Substitutions in a minibinder against a cyanobacterial DUF5615 protein

The target was a DUF5615 domain-containing protein from Cyanobacteriota.

Target sequence: MTIAALYTDEDMSALVATLLRARGLDITTVPEQATLGKTDREQLEFAASTRRRILTHNRVDFERLHLQYMEEDKQHSGIIVVPQKNAYEVAQRIGILVSALTIEEIRNQLLYA

Starting binder sequence: MKEELERKLKILKKAKKNSKKAFKKVKKALEESGFKEALEYAKEDYEELDKKYNKLILKTALKLKKA

Backbone model:
């Protein structure tokens, strides 16, 4: 089974990243990649270029970006929107989602966990 | 212009169909894991996204009709 590689935007708690790694997921964050200060579009472009699903709490902005990508015939490796909840619940729900779908099923999708 | 619009329409329709399939799998997994309350919020968000797909598909189809 191929495990999805993940990338969090700056809104995602560092504890979430720690918990996802404890679940065996390959995850990196905005601080670790020194990508702080990029726009949401630039963050999505970076995640796509490294073939990582982007994790975000920012539903509205990433829904707009996703639909723009579809209109522009651009590809990304997936967007996972999760509400702001405690880090343990967030990590568990993300883990459930990425286990339920293949990388191909997540590619070019905006999904809600 | 006409060929581009036809391609965009195919892309949007496929994206909508794949989005629904993916949501159904996520919904089932979250239900089986006991996240039923959280699922209601995710369902509302998915339904709003589906409406946005429908609006874009209609807009593109109307442009194609005029081309």
């Amino acid at each position: 089974m191929t495990i999805a590689a993940l990338y969090t935007d700056e809104d995602m708690s560092a504890l979430v990243a720690t918990l996802l790694r404890a679940r065996g997921l390959d995850i990196t964050t905005v601080p670790e990649q020194a990508t702080l200060g990029k726009t949401d579009r630039e963050q999505l472009e970076f995640a796509a270029s490294t073939r990582r699903r982007i994790l975000t709490h920012n539903r509205v902005d990433f829904e707009r970006l996703h639909l723009q990508y579809m209109e522009e015939d651009k590809q990304h490796s997936g967007i996972i929107v999760v509400p702001q909840k405690n880090a343990y619940e967030v990590a568990q729900r993300i883990g459930i989602l990425v286990s339920a779908l293949t990388i191909e099923e997540i590619r070019n999708q905006l999904l809600y966990a | 212009m006409k060929e581009e619009l036809e391609r965009k329409l195919k892309i949007l329709k496929k994206a909508k169909k794949n989005s629904k399939k993916a949501f159904k799998k996520v919904k089932k997994a979250l239900e089986e894991s006991g996240f039923k309350e959280a699922l209601e919020y995710a369902k509302e968000d998915y339904e709003e996204l589906d409406k946005k797909y429908n609006k874009l598909i209609l807009k593109t189809a109307l442009k194609l009709k005029k081309a």

All structures were generated by modelling, and every effect on binding was computed from them rather than measured.

1. The first mutant carried Lys25Phe, at a first-helix lysine that lay against target Leu101 and formed a salt bridge with target Glu105. Predicted binding, given this substitution, dropped, and the starting design remained the parent. Phenylalanine touched both residues but could not pair with the charge, and binder Val26 lost target Leu101. The bulky ring may have disturbed neighbouring packing.

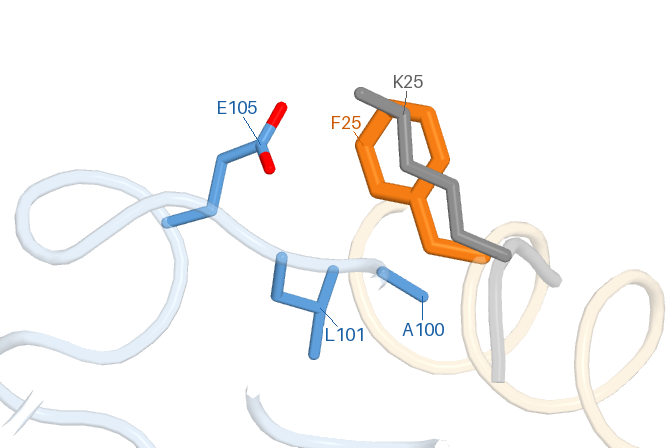
Lys25Phe beside target Ala100, Leu101 and Glu105, with the old side chain gray, the new one orange and target residues blue. Each close-up shows one of several predicted models, with close polar atoms joined by dashes; some don't hold up in repeat predictions, and the text doesn't count them.

2. Ile11Ser+Asn18Lys+Phe35Met altered an isoleucine against target Asp73, an asparagine grazing target Gln109, and a loop phenylalanine on target Glu89, Gln92, Arg93 and Ile96. Owing to these substitutions, the modelled complex strengthened, and the mutant became the parent. Lys18 formed a salt bridge with target Glu104 and hydrogen bonds to the backbone there and at Arg107. Ser11 made no lasting contact, and Met35 kept all the ring's partners except Glu89. Moving hydrophobic groups off target acids may have helped, but no substitution was tested alone.

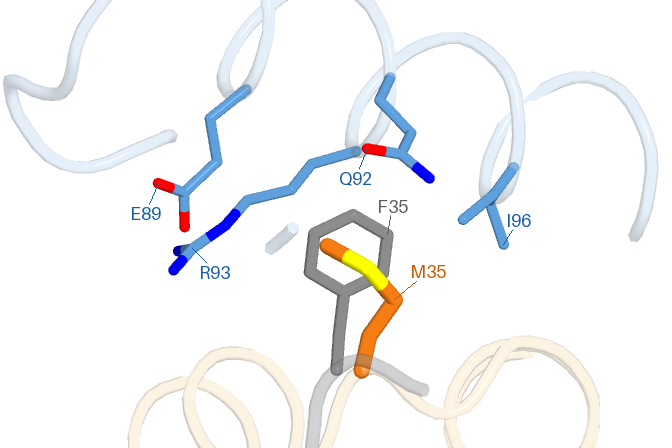
Phe35Met with target Glu89, Gln92, Arg93 and Ile96.

3. Tyr46Phe removed the hydroxyl from a second-helix residue that only brushed target Tyr112. With this substitution, expected affinity held steady, and the parent was retained. The ring remained just as peripheral, suggesting that the hydroxyl contributed little.

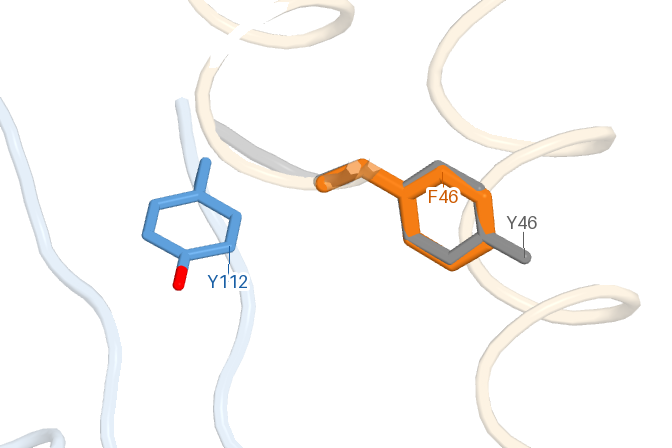
Tyr46Phe near target Tyr112.

4. In Ala38Asp+Leu49Ile+Tyr53Phe, the alanine had touched target Arg93 and the leucine target Leu110 and Tyr112, while the tyrosine had hydrogen-bonded to target His66 and rested on Leu67 and Met70. Computed binding stayed level, leaving the parent in place. Asp38 paired with target Lys85 and Arg93, Ile49 shifted to target Glu63 and Leu67, and Phe53 kept its packing without the hydrogen bond. Gains and losses may have cancelled.

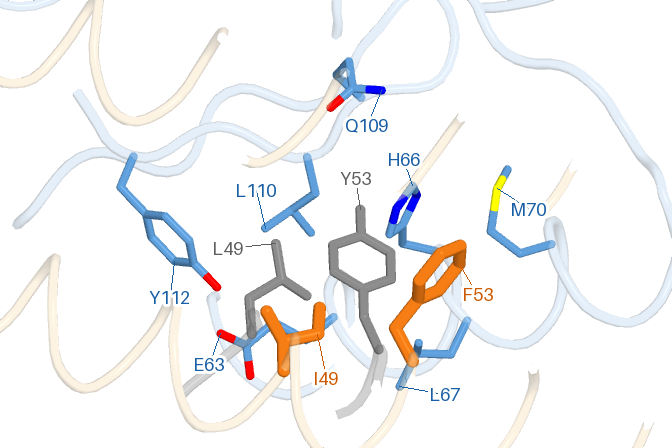
Leu49Ile+Tyr53Phe among target Glu63, His66, Leu67, Met70, Leu110 and Tyr112.

5. Met1Ser+Lys18Asn+Lys66Ala changed two binder residues with no stable target contact and reverted the lysine bonded to target Glu104 and Arg107. The predicted complex stayed as strong as before, and the mutant was not adopted. Asn18 merely skimmed target Gln109, so the lysine's polar bonds seemed dispensable and were unlikely to explain the second mutant's gain alone.

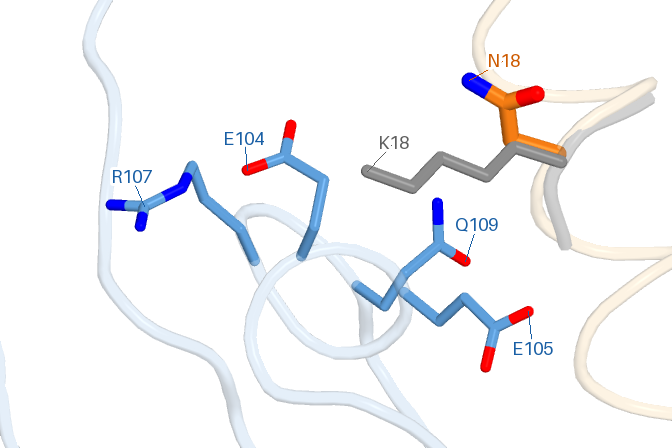
Lys18Asn with target Glu104, Glu105, Arg107 and Gln109.

6. Lys8Asn shortened a first-helix side chain that lay on target Glu71 and hydrogen-bonded to its backbone. Affinity was predicted to hold steady, so the parent stood. Asparagine preserved the hydrogen bond, which perhaps made the lysine's length and charge unnecessary.

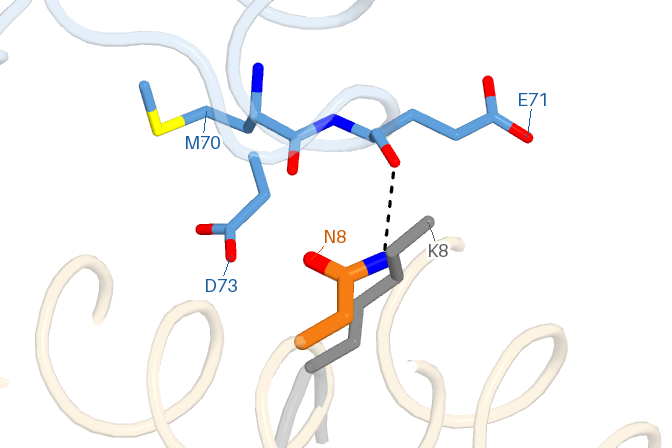
Lys8Asn near target Met70, Glu71 and Asp73.

7. Lys25Val+Ala42Val+Lys59Arg replaced the lysine on target Leu101 and Glu105, an alanine on target Tyr112, and a lysine paired with target Glu71. Modelled binding, given all three, stayed level, and none was carried forward. Val25 settled on target Ala100 and Leu101, Val42 additionally reached target Ala113, and Arg59 kept the salt bridge. Losing the pairing with Glu105 was thus tolerable here, perhaps because valine fitted better than phenylalanine or the other changes compensated.

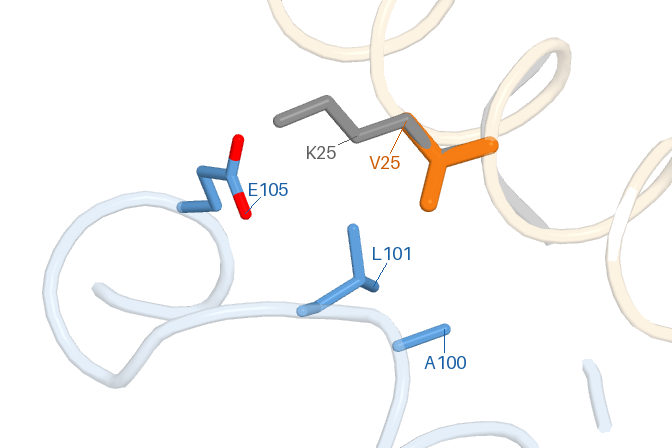
Lys25Val beside target Ala100, Leu101 and Glu105.

8. Glu37Asn+Tyr46Leu+Leu49Ala affected three second-helix residues: a glutamate paired with target Lys85 but close to Glu89, the tyrosine bordering target Tyr112, and the leucine on target Leu110 and Tyr112. Owing to this combination, the computed complex weakened greatly, and the parent was kept. Asn37 lost the salt bridge, and neither Leu46 nor Ala49 held any steady contact. Uncovering the target's hydrophobic strand was a plausible cause, although the three effects could not be separated.

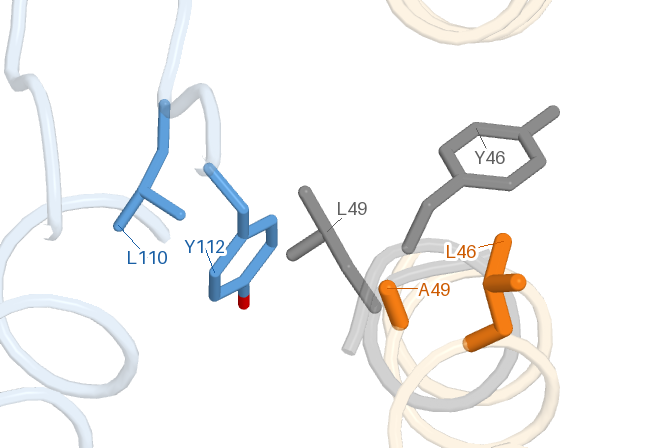
Tyr46Leu+Leu49Ala facing target Leu110 and Tyr112.

9. Ala29Phe enlarged a first-helix residue that scarcely reached target Ile96 and Ala100. With the ring in place, predicted affinity fell, and the substitution was discarded. Phe29 lay on target Ser99 and Ala100, while binder Ala42 lost target Tyr112. The added bulk may have shifted the binder's seating.

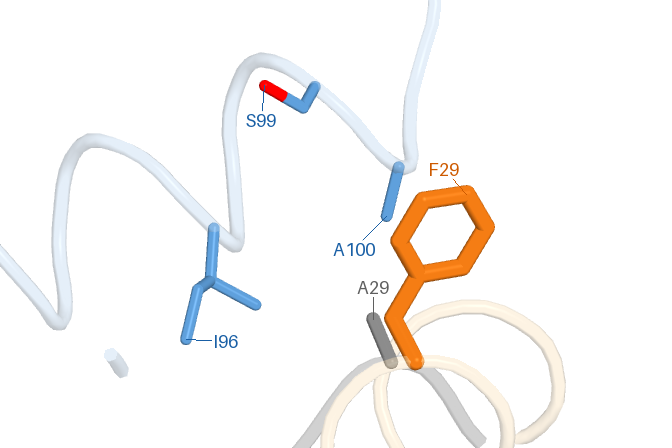
Ala29Phe against target Ile96, Ser99 and Ala100.

10. Ala15Phe made the same exchange earlier in that helix, where alanine grazed target Met70 and Gln109. Expected binding stayed level, and the parent was unchanged. The ring met target His66, Met70, Asn108 and Gln109. There was apparently room for it, but the contacts did not explain why it brought no benefit.

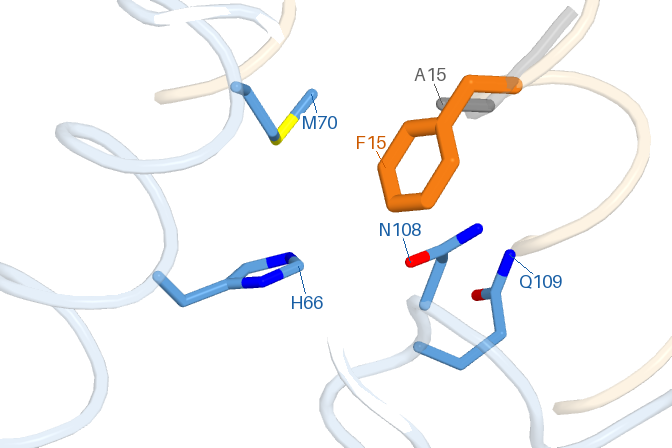
Ala15Phe among target His66, Met70, Asn108 and Gln109.

11. Ala22Glu replaced a small first-helix residue resting on target Leu101. The modelled complex weakened as a result, so alanine was retained. Glu22 touched target Leu101, Glu105 and Gln109, and binder Lys18 lost its salt bridge. The site probably disfavoured a larger side chain, particularly an acid between a leucine and another acid.

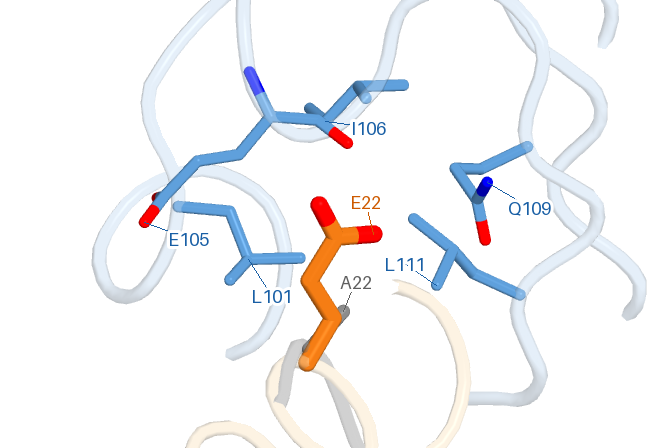
Ala22Glu with target Leu101, Glu105, Ile106, Gln109 and Leu111.

12. Ala38Asp was next tested alone, at the second-helix alanine touching target Arg93. Computed affinity held steady, and the parent remained. Asp38 formed a salt bridge with target Lys85 but also approached target Glu89, so attraction and repulsion may have balanced.

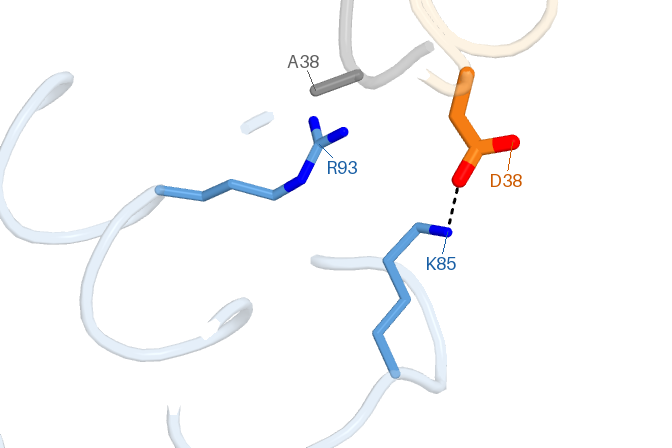
Ala38Asp near target Lys85 and Arg93.

13. Lys8Arg+Leu30Val+Asp45Glu changed the lysine bonded to target Glu71, a leucine on target Ile96, and an aspartate that lay on target Tyr112 and paired with target Arg59. Predicted binding, given these conservative substitutions, stayed level, and they were set aside. Arg8 and Val30 hardly reached their partners, while Glu45 kept the salt bridge but neared target Glu63. New packing of binder Tyr41 on target Pro83, Tyr112 and Ala113 may have offset the losses.

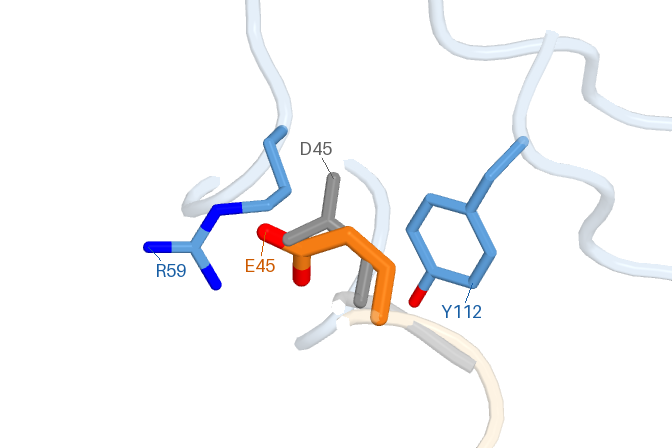
Asp45Glu with target Arg59 and Tyr112.

14. Ser33Asn+Lys52Arg+Leu56Ala replaced a serine at the edge of target Ile96, a lysine on target Leu67 that paired with Glu63, and a leucine against target Glu71. Together they weakened the predicted complex, and the parent was kept. Asn33 met Ile96 and Arg52 preserved the salt bridge, but Ala56 almost lost contact. Binder Leu30 and Ala42 also left their partners, suggesting poorer packing that could not be assigned to one substitution.

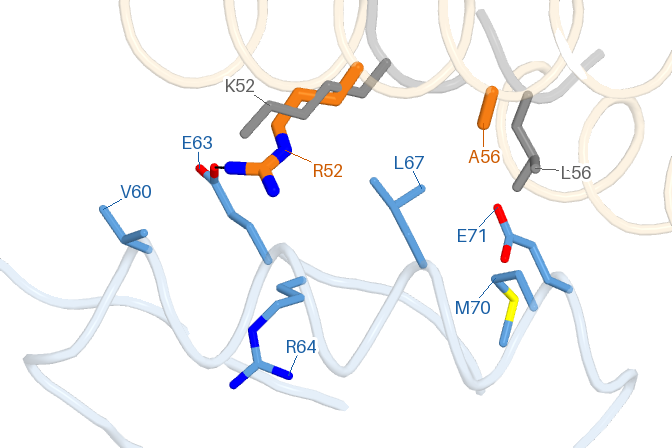
Lys52Arg+Leu56Ala facing target Glu63, Leu67, Met70 and Glu71.

15. Lys18Tyr put an aromatic ring in place of the lysine that engaged target Glu104, Glu105, Arg107 and Gln109. Affinity was expected to hold steady, and the lysine stayed. Tyr18 only brushed Gln109, again implying that the polar bonds at this position added little.

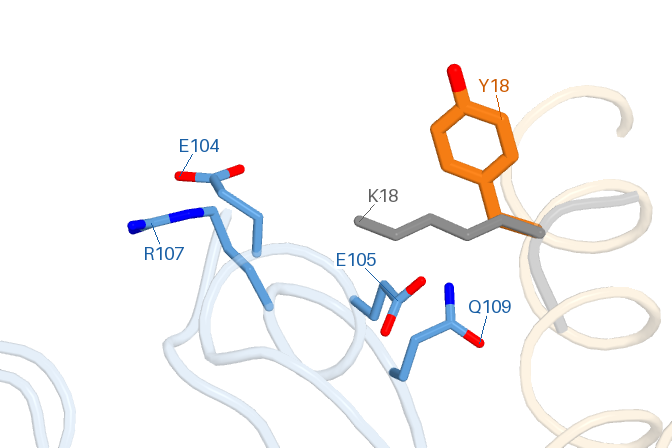
Lys18Tyr near target Glu104, Glu105, Arg107 and Gln109.

16. Lys18Asp+Ala22Leu+Leu49Met changed that lysine, the alanine on target Leu101, and the leucine on target Leu110 and Tyr112. Modelled binding dropped, and the mutant was not taken further. Asp18 lost the lysine's bonds, Leu22 spread to target Glu105, Gln109 and Leu111, and Met49 exchanged target Leu110 for His66 and Leu67. Binder Val26 lost target Leu101. Crowding at position 22 would agree with Ala22Glu, though an acid near the target's glutamates or the methionine could also have contributed.

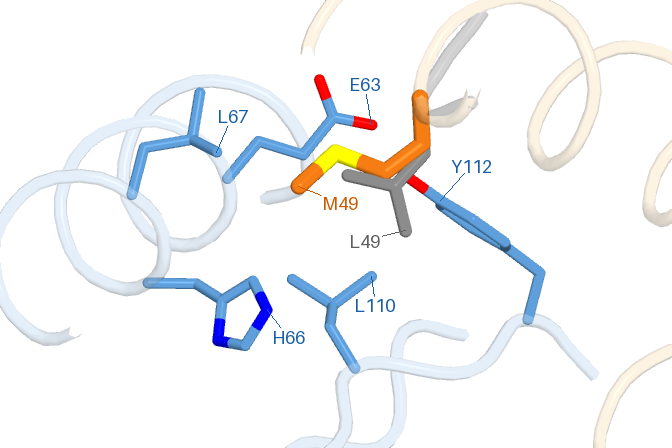
Leu49Met among target Glu63, His66, Leu67, Leu110 and Tyr112.

17. Asp45Arg reversed the charge of the second-helix residue that lay on target Tyr112 and paired with target Arg59. Owing to this substitution, the computed complex strengthened, and the mutant became the parent. Arg45 packed against both residues despite the like charge of Arg59. Binder Tyr41 gained target Pro83, Tyr112 and Ala113, but it had done so in the Asp45Glu mutant without net benefit, so the contacts did not fully explain the gain. Arginine may have stacked well on the tyrosine or better suited the nearby target Glu63.

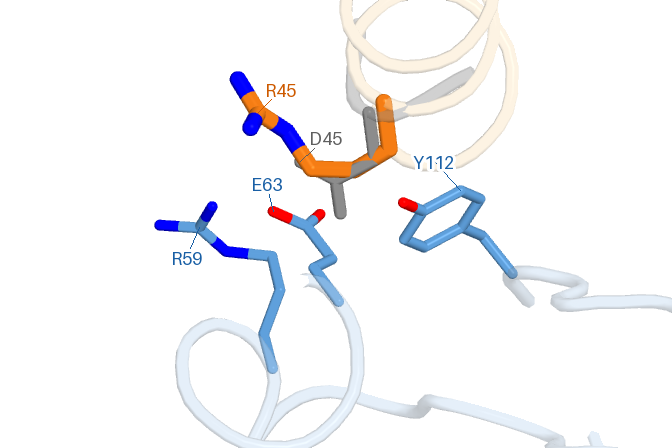
Asp45Arg with target Arg59, Glu63 and Tyr112.

18. Lys18Ala+Met35Ile+Tyr53Leu replaced the lysine paired with target Glu104, the loop methionine on target Gln92 and Ile96, and the tyrosine on target His66, Leu67 and Met70. Predicted affinity held steady, and the parent was retained. Ala18 grazed target Gln109, Ile35 kept only Gln92, and Leu53 only Met70. The contacts offered no explanation for why these losses were tolerated.

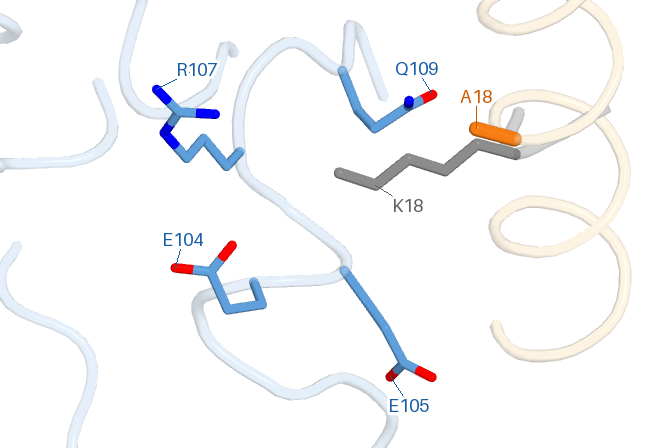
Lys18Ala near target Glu104, Glu105, Arg107 and Gln109.

The best design overall was mutant 17, which carried Ile11Ser+Asn18Lys+Phe35Met+Asp45Arg and was predicted to bind far better than the starting design, with a confidently modelled interface.

Final binder sequence: MKEELERKLKSLKKAKKKSKKAFKKVKKALEESGMKEALEYAKERYEELDKKYNKLILKTALKLKKA

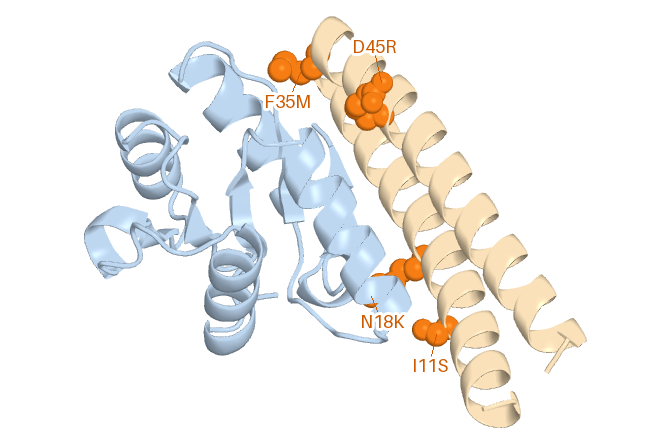
The final complex, with the target pale blue, the binder pale orange and side chains differing from the start shown as orange spheres.

The predictions favoured a binder whose second helix covered the target strand around Leu110 and Tyr112, with binder Tyr41, Ala42, Arg45 and a sizeable aliphatic residue such as leucine at 49. Arginine rather than an acid at 45 was the only single substitution predicted to improve binding. Binder Lys52, Tyr53 and Leu56 continued the interface along the target helix from Glu63 to Glu71, although the hydroxyl at 53 appeared optional. On the first helix, the models favoured small residues at 22 and 29, while binder Val26 and Leu30 supplied hydrophobic contact with target Ile96, Leu97 and Leu101. Ser11, Lys18 and Met35 were favoured as a group, though position 18 accepted several uncharged residues.

The predictions argued against phenylalanine at 25 or 29 and glutamate at 22 and, less certainly because other substitutions accompanied them, against leucine at 22 and alanine at 49 or 56. Extra contacts or salt bridges did not by themselves raise predicted affinity.